Interviewer: The target is a RelE/ParE family toxin from Pasteurellaceae: MVVKLFWEAQAQQDREQIFHYFFEHAGLALADQVDAKFEEMAQLLQQNPQLGKKVREVSSRYRKLIVPHFPFILIYVLEKESLIILRVLHSARKLASNY

The starting minibinder has 85 residues: GKNLFYEELSEKDKKIYLKIRDKLREGFKDYPDIKPHLFAYDDGEEVVFYKALEASSGKVAFLNVIDEDFDVEEIVKEALKILNQ

The predicted pose of the binder on its target:
């Protein structure tokens, strides 16, 4: 791995809230698949930290990555040798470019 | 914003939810190995619906936005391609 991967406490809480919603609504299998996708995308970012687009509104090192086929985005920063995921946010308007 | 359960929806949004859900269920009636799921999210201005399609294998396709005017036959075709049914 090129960089060290960390999940900030808020991002962990985001994952827990998302997991509970899908688990209660649709069951363990769907909830697991959604959460496993977040982990998969984090590992992809770890291998290629520049995949996400810069978040220009905050004039910072923050980046966002759209989770393919899921209505979620990852907000992260790249700090020297660490990739830090700050949030997992719901994107109700999934980008139609995936279809 | 936050994900909403059916019971948290307004009466108007409950009617929309049931209409979309029933249309999805009807579209997939001949494909018992695919379960359509329908979800709701309040973005702070409006309630938005989105769906997932779960195969009996556990494979999930699409958590895309959906409204009352969707073409169920197109969704079925895409689901079959992705889920390898």
């Amino acid at each position: 791995m090129v960089v060290k991967l960390f999940w900030e406490a808020q991002a962990q809480q985001d994952r827990e809230q998302i997991f509970h919603y899908f688990f209660e609504h649709a069951g363990l299998a769907l909830a697991d698949q959604v959460d496993a996708k977040f982990e998969e995308m984090a590992q992809l970012l770890q291998q290629n930290p520049q995949l996400g687009k810069k978040v220009r509104e905050v004039s910072s090192r923050y980046r966002k990555l759209i989770v393919p086929h899921f209505p979620f985005i990852l907000i992260y920063v790249l700090e020297k040798e660490s990739l830090i995921i700050l949030r997992v946010l719901h994107s109700a308007r999934k980008l139609a470019s995936n279809y | 914003g936050k994900n909403l359960f059916y019971e948290e929806l307004s009466e108007k949004d409950k009617k929309i939810y049931l209409k979309i859900r029933d249309k999805l269920r009807e579209g997939f009636k001949d494909y018992p190995d695919i379960k359509p799921h329908l979800f709701a999210y309040d973005d702070g201005e409006e309630v938005v619906f989105y769906k997932a399609l779960e195969a009996s294998s556990g494979k999930v396709a699409f958590l895309n936005v959906i409204d009352e005017d969707f073409d169920v036959e197109e969704i079925v075709k895409e689901a079959l391609k992705i889920l390898n049914q």

Where do they meet?

Designer: The site includes the target's helical residues Y21, F22, H25 and L30, its H69 to F72 stretch, and the region around H90. The binder covers it mainly with three strands and nearby loops. All structures and outcomes here are computed, not measured.

Interviewer: What happens with binder substitutions N3V, F39Y, A40H and F62L?

Designer: Predicted affinity falls sharply, and no reliable pose emerges. Binder F39 normally nestles among target Y21, F22, H25, A26 and L30. An added hydroxyl may fit poorly there, but the substitutions cannot be separated.

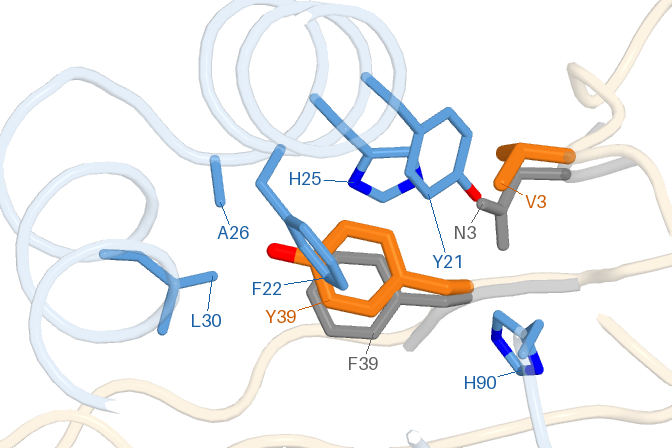
F39Y and N3V overlaid on the earlier pose near target Y21 and F22, with old side chains gray, new ones orange and target residues blue. In every panel, a dashed line is a polar contact in that particular model; the discussion ignores those that don't recur across predictions.

Interviewer: And A40M with F62L?

Designer: The pair underperforms in silico. Binder position 40 keeps its backbone hydrogen bond to target Y21, and 62 still grazes target H69, so the contacts offer no explanation.

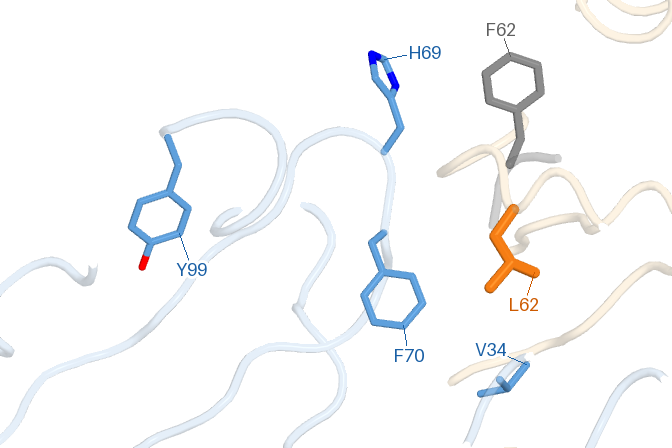
F62L near target V34, H69 and F70.

Interviewer: What about H37M, G58Y, L63Y and N64M?

Designer: They are predicted to be severely damaging, leaving the pose uncertain. In the incumbent, the best design so far, G58 hydrogen-bonds through its backbone to target Q33, and L63 rests on target F70 and P71. Tyrosines might crowd either spot.

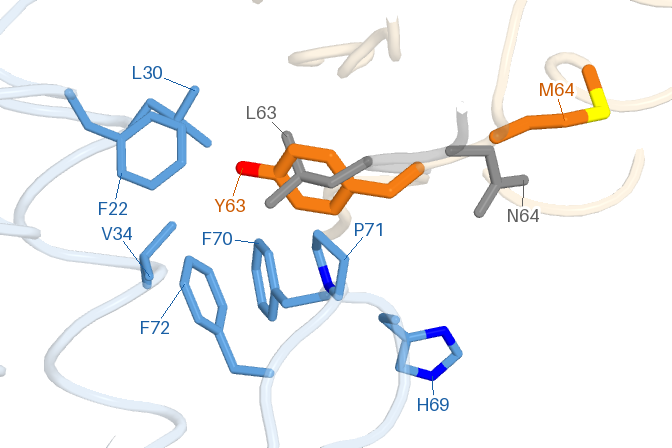
L63Y and N64M near target H69, F70 and P71.

Interviewer: How do N3W, Y50F, S57N and V65A fare?

Designer: Predicted affinity falls. Binder W3 reaches beyond target Y21 to F22 and F72. However, F50 keeps only target P71, losing F22 and the hydrogen bond to H90, while A65 loses target R93. Those losses may outweigh the gain.

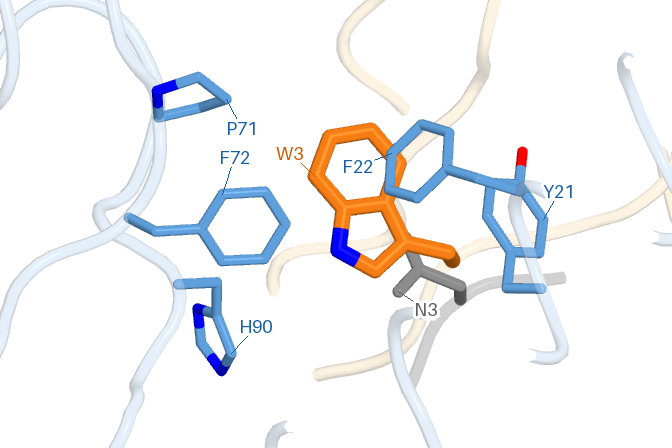
N3W near target Y21, F22 and F72.

Interviewer: L53M alone?

Designer: It is expected to hurt. Neither side chain at this second-strand position steadily touches the target, so the cause is unclear.

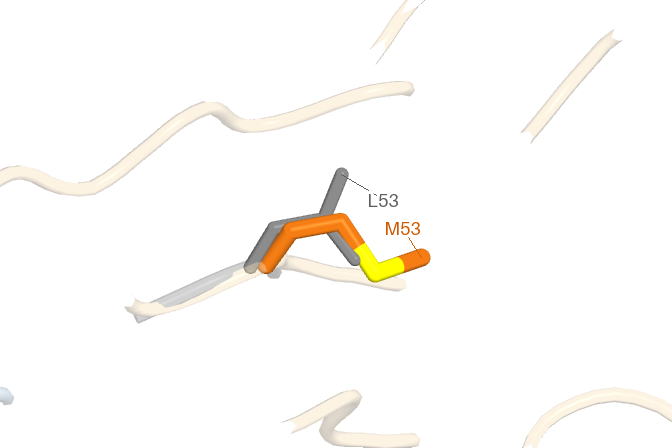
L53M, with no target residue near enough to draw.

Interviewer: And D43T with K59M?

Designer: This variant is predicted to bind worse, with an uncertain pose. Binder D43 and K59 only brush target R93 and Q33, respectively, which hardly explains the decline.

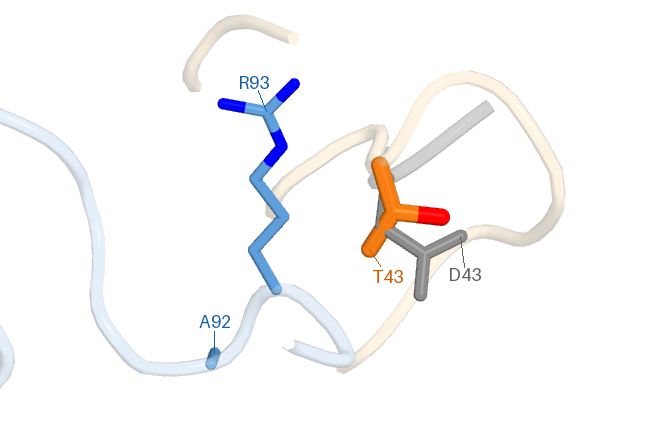
D43T near target A92 and R93.

Interviewer: What do N3S, Y17N, F62W and N64M do?

Designer: They underperform badly in silico, giving no dependable pose. Binder N3 originally touches target Y21, while the others have little or no contact. Replacing helical Y17 might disturb the binder's own fold.

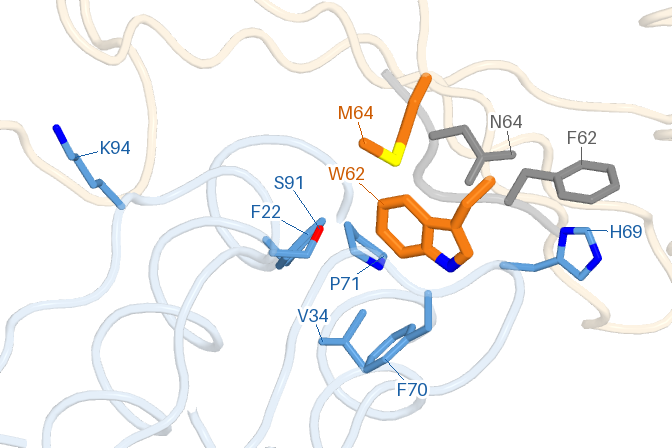
F62W and N64M near target H69, F70 and P71.

Interviewer: What about N3Y, K29S, Y50F and L63F?

Designer: They are predicted to be tolerated, with no clear gain, so the incumbent stays. Binder Y3 adds target I18, F72 and H90 to its Y21 contact. F50 keeps its packing but lacks the hydroxyl that bonds to target H90, and F63 leaves target F70 and P71. Gains and losses may cancel.

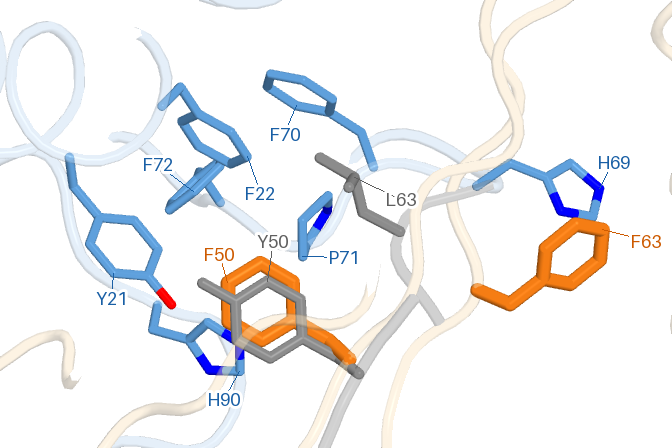
Y50F and L63F near target F22, F70, P71 and H90.

Interviewer: And F62L by itself?

Designer: Predicted affinity falls. This third-strand position loses its faint touch on target H69, and binder V65 loses target R93. In this setting, the smaller side chain gains nothing in return.

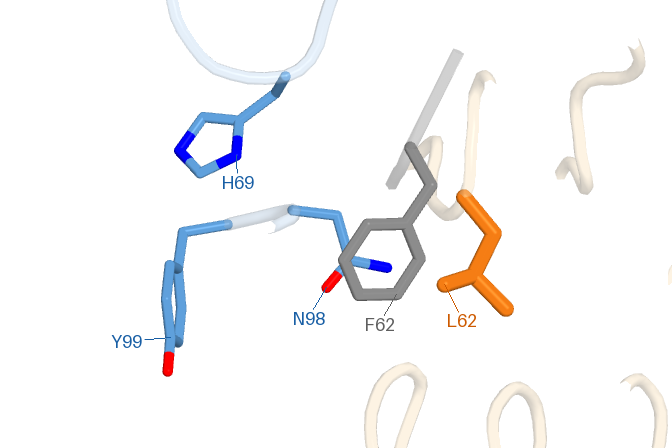
F62L near target H69, N98 and Y99.

Interviewer: How about N3Y, S10D, Y50F and S57D?

Designer: This combination outperforms in silico and becomes the incumbent. Binder Y3 again spans target I18, Y21, F72 and H90, plausibly burying more surface than asparagine, while F50 lies against target F22, P71 and H90. Target R93 trades binder V65 for Y41. Neither loop aspartate makes steady contact, and no single substitution can take the credit.

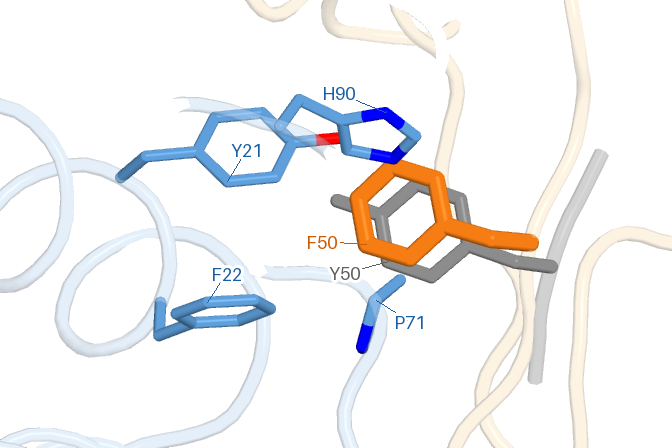
Y50F near target F22, P71 and H90.

Interviewer: From there, what about L4F, H37W, A52M and F62H?

Designer: They are expected to hurt greatly, and the pose becomes unreliable. In the new incumbent, F62 sits against target F22, V34, F70 and P71, with a backbone hydrogen bond to H69. Polar histidine probably suits that hydrophobic patch poorly, though the other substitutions may contribute.

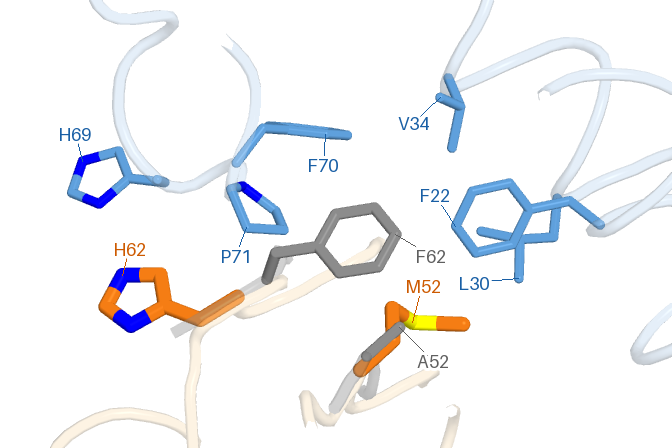
F62H and A52M near target F22, L30, V34 and F70.

Interviewer: H37F alone?

Designer: It is predicted to bind worse. This first-strand position keeps target A26 but loses L30, suggesting that histidine fits better than the larger, nonpolar ring.

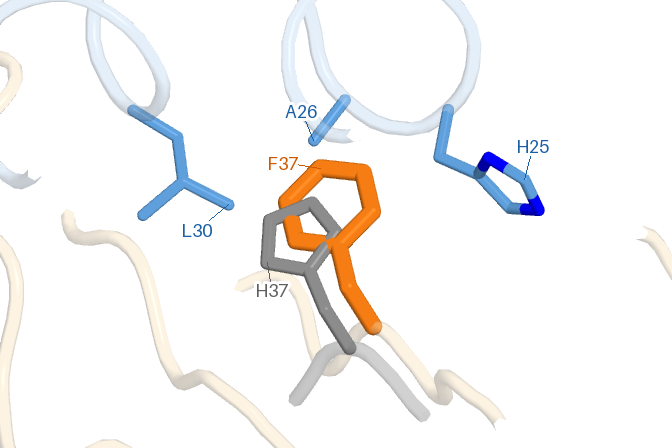
H37F near target H25, A26 and L30.

Interviewer: And K51P with F62L?

Designer: Predicted affinity rises, and both carry forward. Binder L62 loses the backbone bond to target H69 but keeps the hydrophobic patch and adds F72. Binder E78 gains a hydrogen bond to target H69, while P51 makes no steady contact. Since F62L underperforms in the starting design, its value seems to depend on the proline, the earlier substitutions, or both.

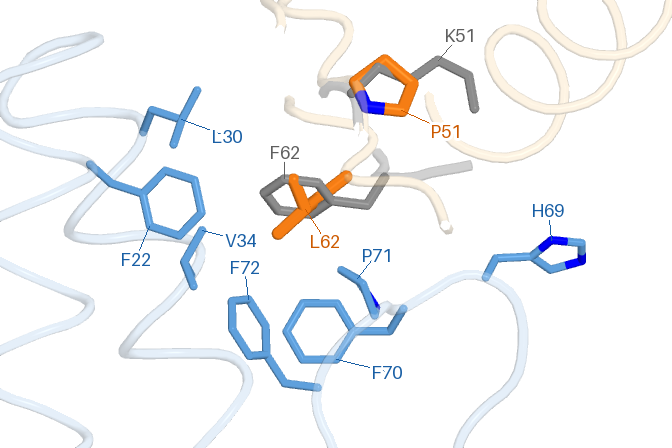
F62L and K51P near target F22, V34, F70 and F72.

Interviewer: What happens with Y3Q, L4V, F5M and G58R?

Designer: Predicted affinity plunges, with no trustworthy pose. The binder loses both loop rings that flank target Y21, and arginine may crowd target Q33. Either could contribute.

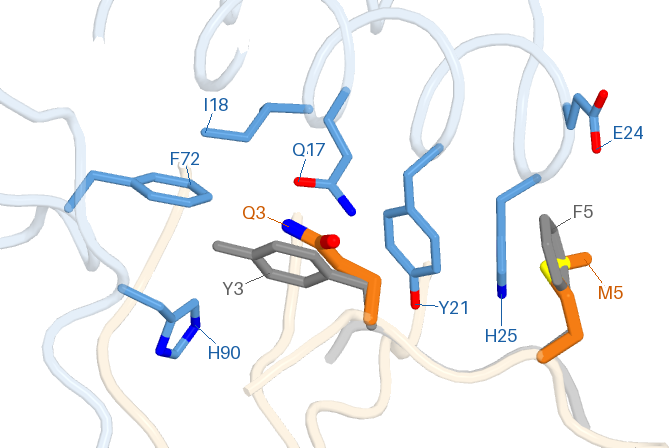
Y3Q and F5M near target I18, Y21, H25 and F72.

Interviewer: And E78I?

Designer: It is predicted to be advantageous and joins the incumbent. This second-helix position gives up its hydrogen bond to target H69 but still rests against it. Nonpolar packing may serve better there than a charge that is costly to strip of water.

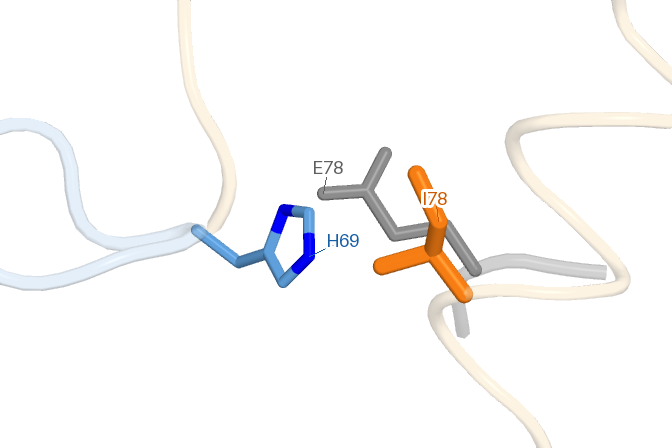
E78I beside target H69.

Interviewer: What about F50T?

Designer: That variant is predicted to bind far worse. Threonine hydrogen-bonds to target H90 and keeps P71, but loses packing against F22 and H90. Binder Y3 also loses target H90. New contacts from binder D43 and N64 do not compensate, suggesting that the ring's bulk matters more than a hydrogen bond.

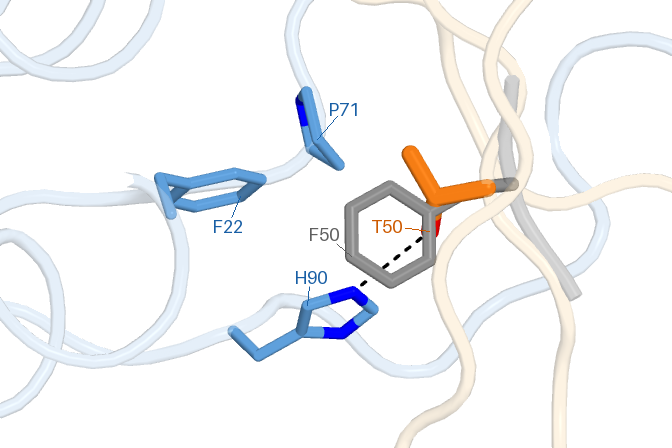
F50T near target F22, P71 and H90.

Interviewer: And Y41R with L62R?

Designer: The pair underperforms heavily in silico, with no credible pose. Binder Y41 ordinarily covers target H90 and A92, and L62 fills the hydrophobic patch. Burying a charge there is probably costly, though this trial isolates neither arginine.

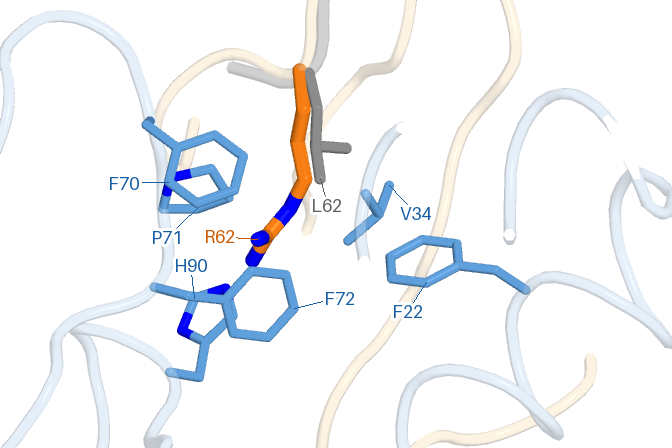
L62R overlaid on the earlier pose near target F22, V34, F70 and F72.

Interviewer: Which design is best overall?

Designer: The one carrying N3Y, S10D, Y50F, K51P, S57D, F62L and E78I. It far outperforms the start in silico, with a confidently predicted interface: GKYLFYEELDEKDKKIYLKIRDKLREGFKDYPDIKPHLFAYDDGEEVVFFPALEASDGKVALLNVIDEDFDVEEIVKIALKILNQ

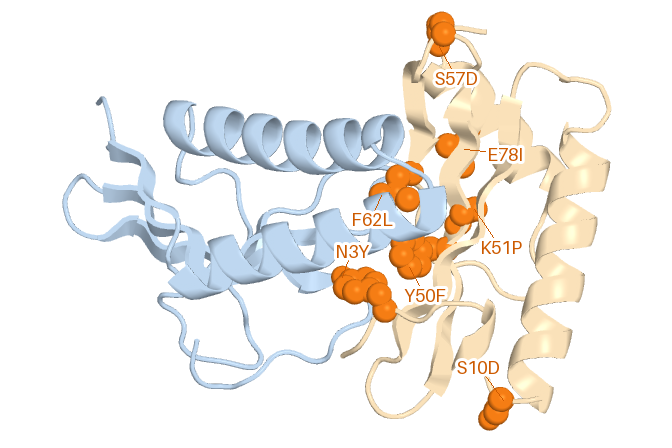
The final complex, with the target pale blue, the binder pale orange and side chains that differ from the start as orange spheres.

Interviewer: So what does this target want from a binder?

Designer: The predictions favor aromatic packing around target Y21, F22 and H90, supplied by binder Y3, F5, F39, Y41 and F50. They favor a nonpolar side chain at binder 62 against target V34 and F70 to F72, with leucine succeeding only alongside other substitutions. They also favor binder I78 against target H69, and binder H37 against target A26 and L30. Backbone hydrogen bonds from binder 4, 38, 40, 58 and 60 to target Y21, H25 and Q33 support the modelled interface.

The predictions argue against trading the ring at binder 50 for a small polar group, or putting phenylalanine at 37. More tentatively, because the evidence comes from combined substitutions, they discourage polar or charged residues at 62, bulk at 58, and removing the rings at 3 and 5.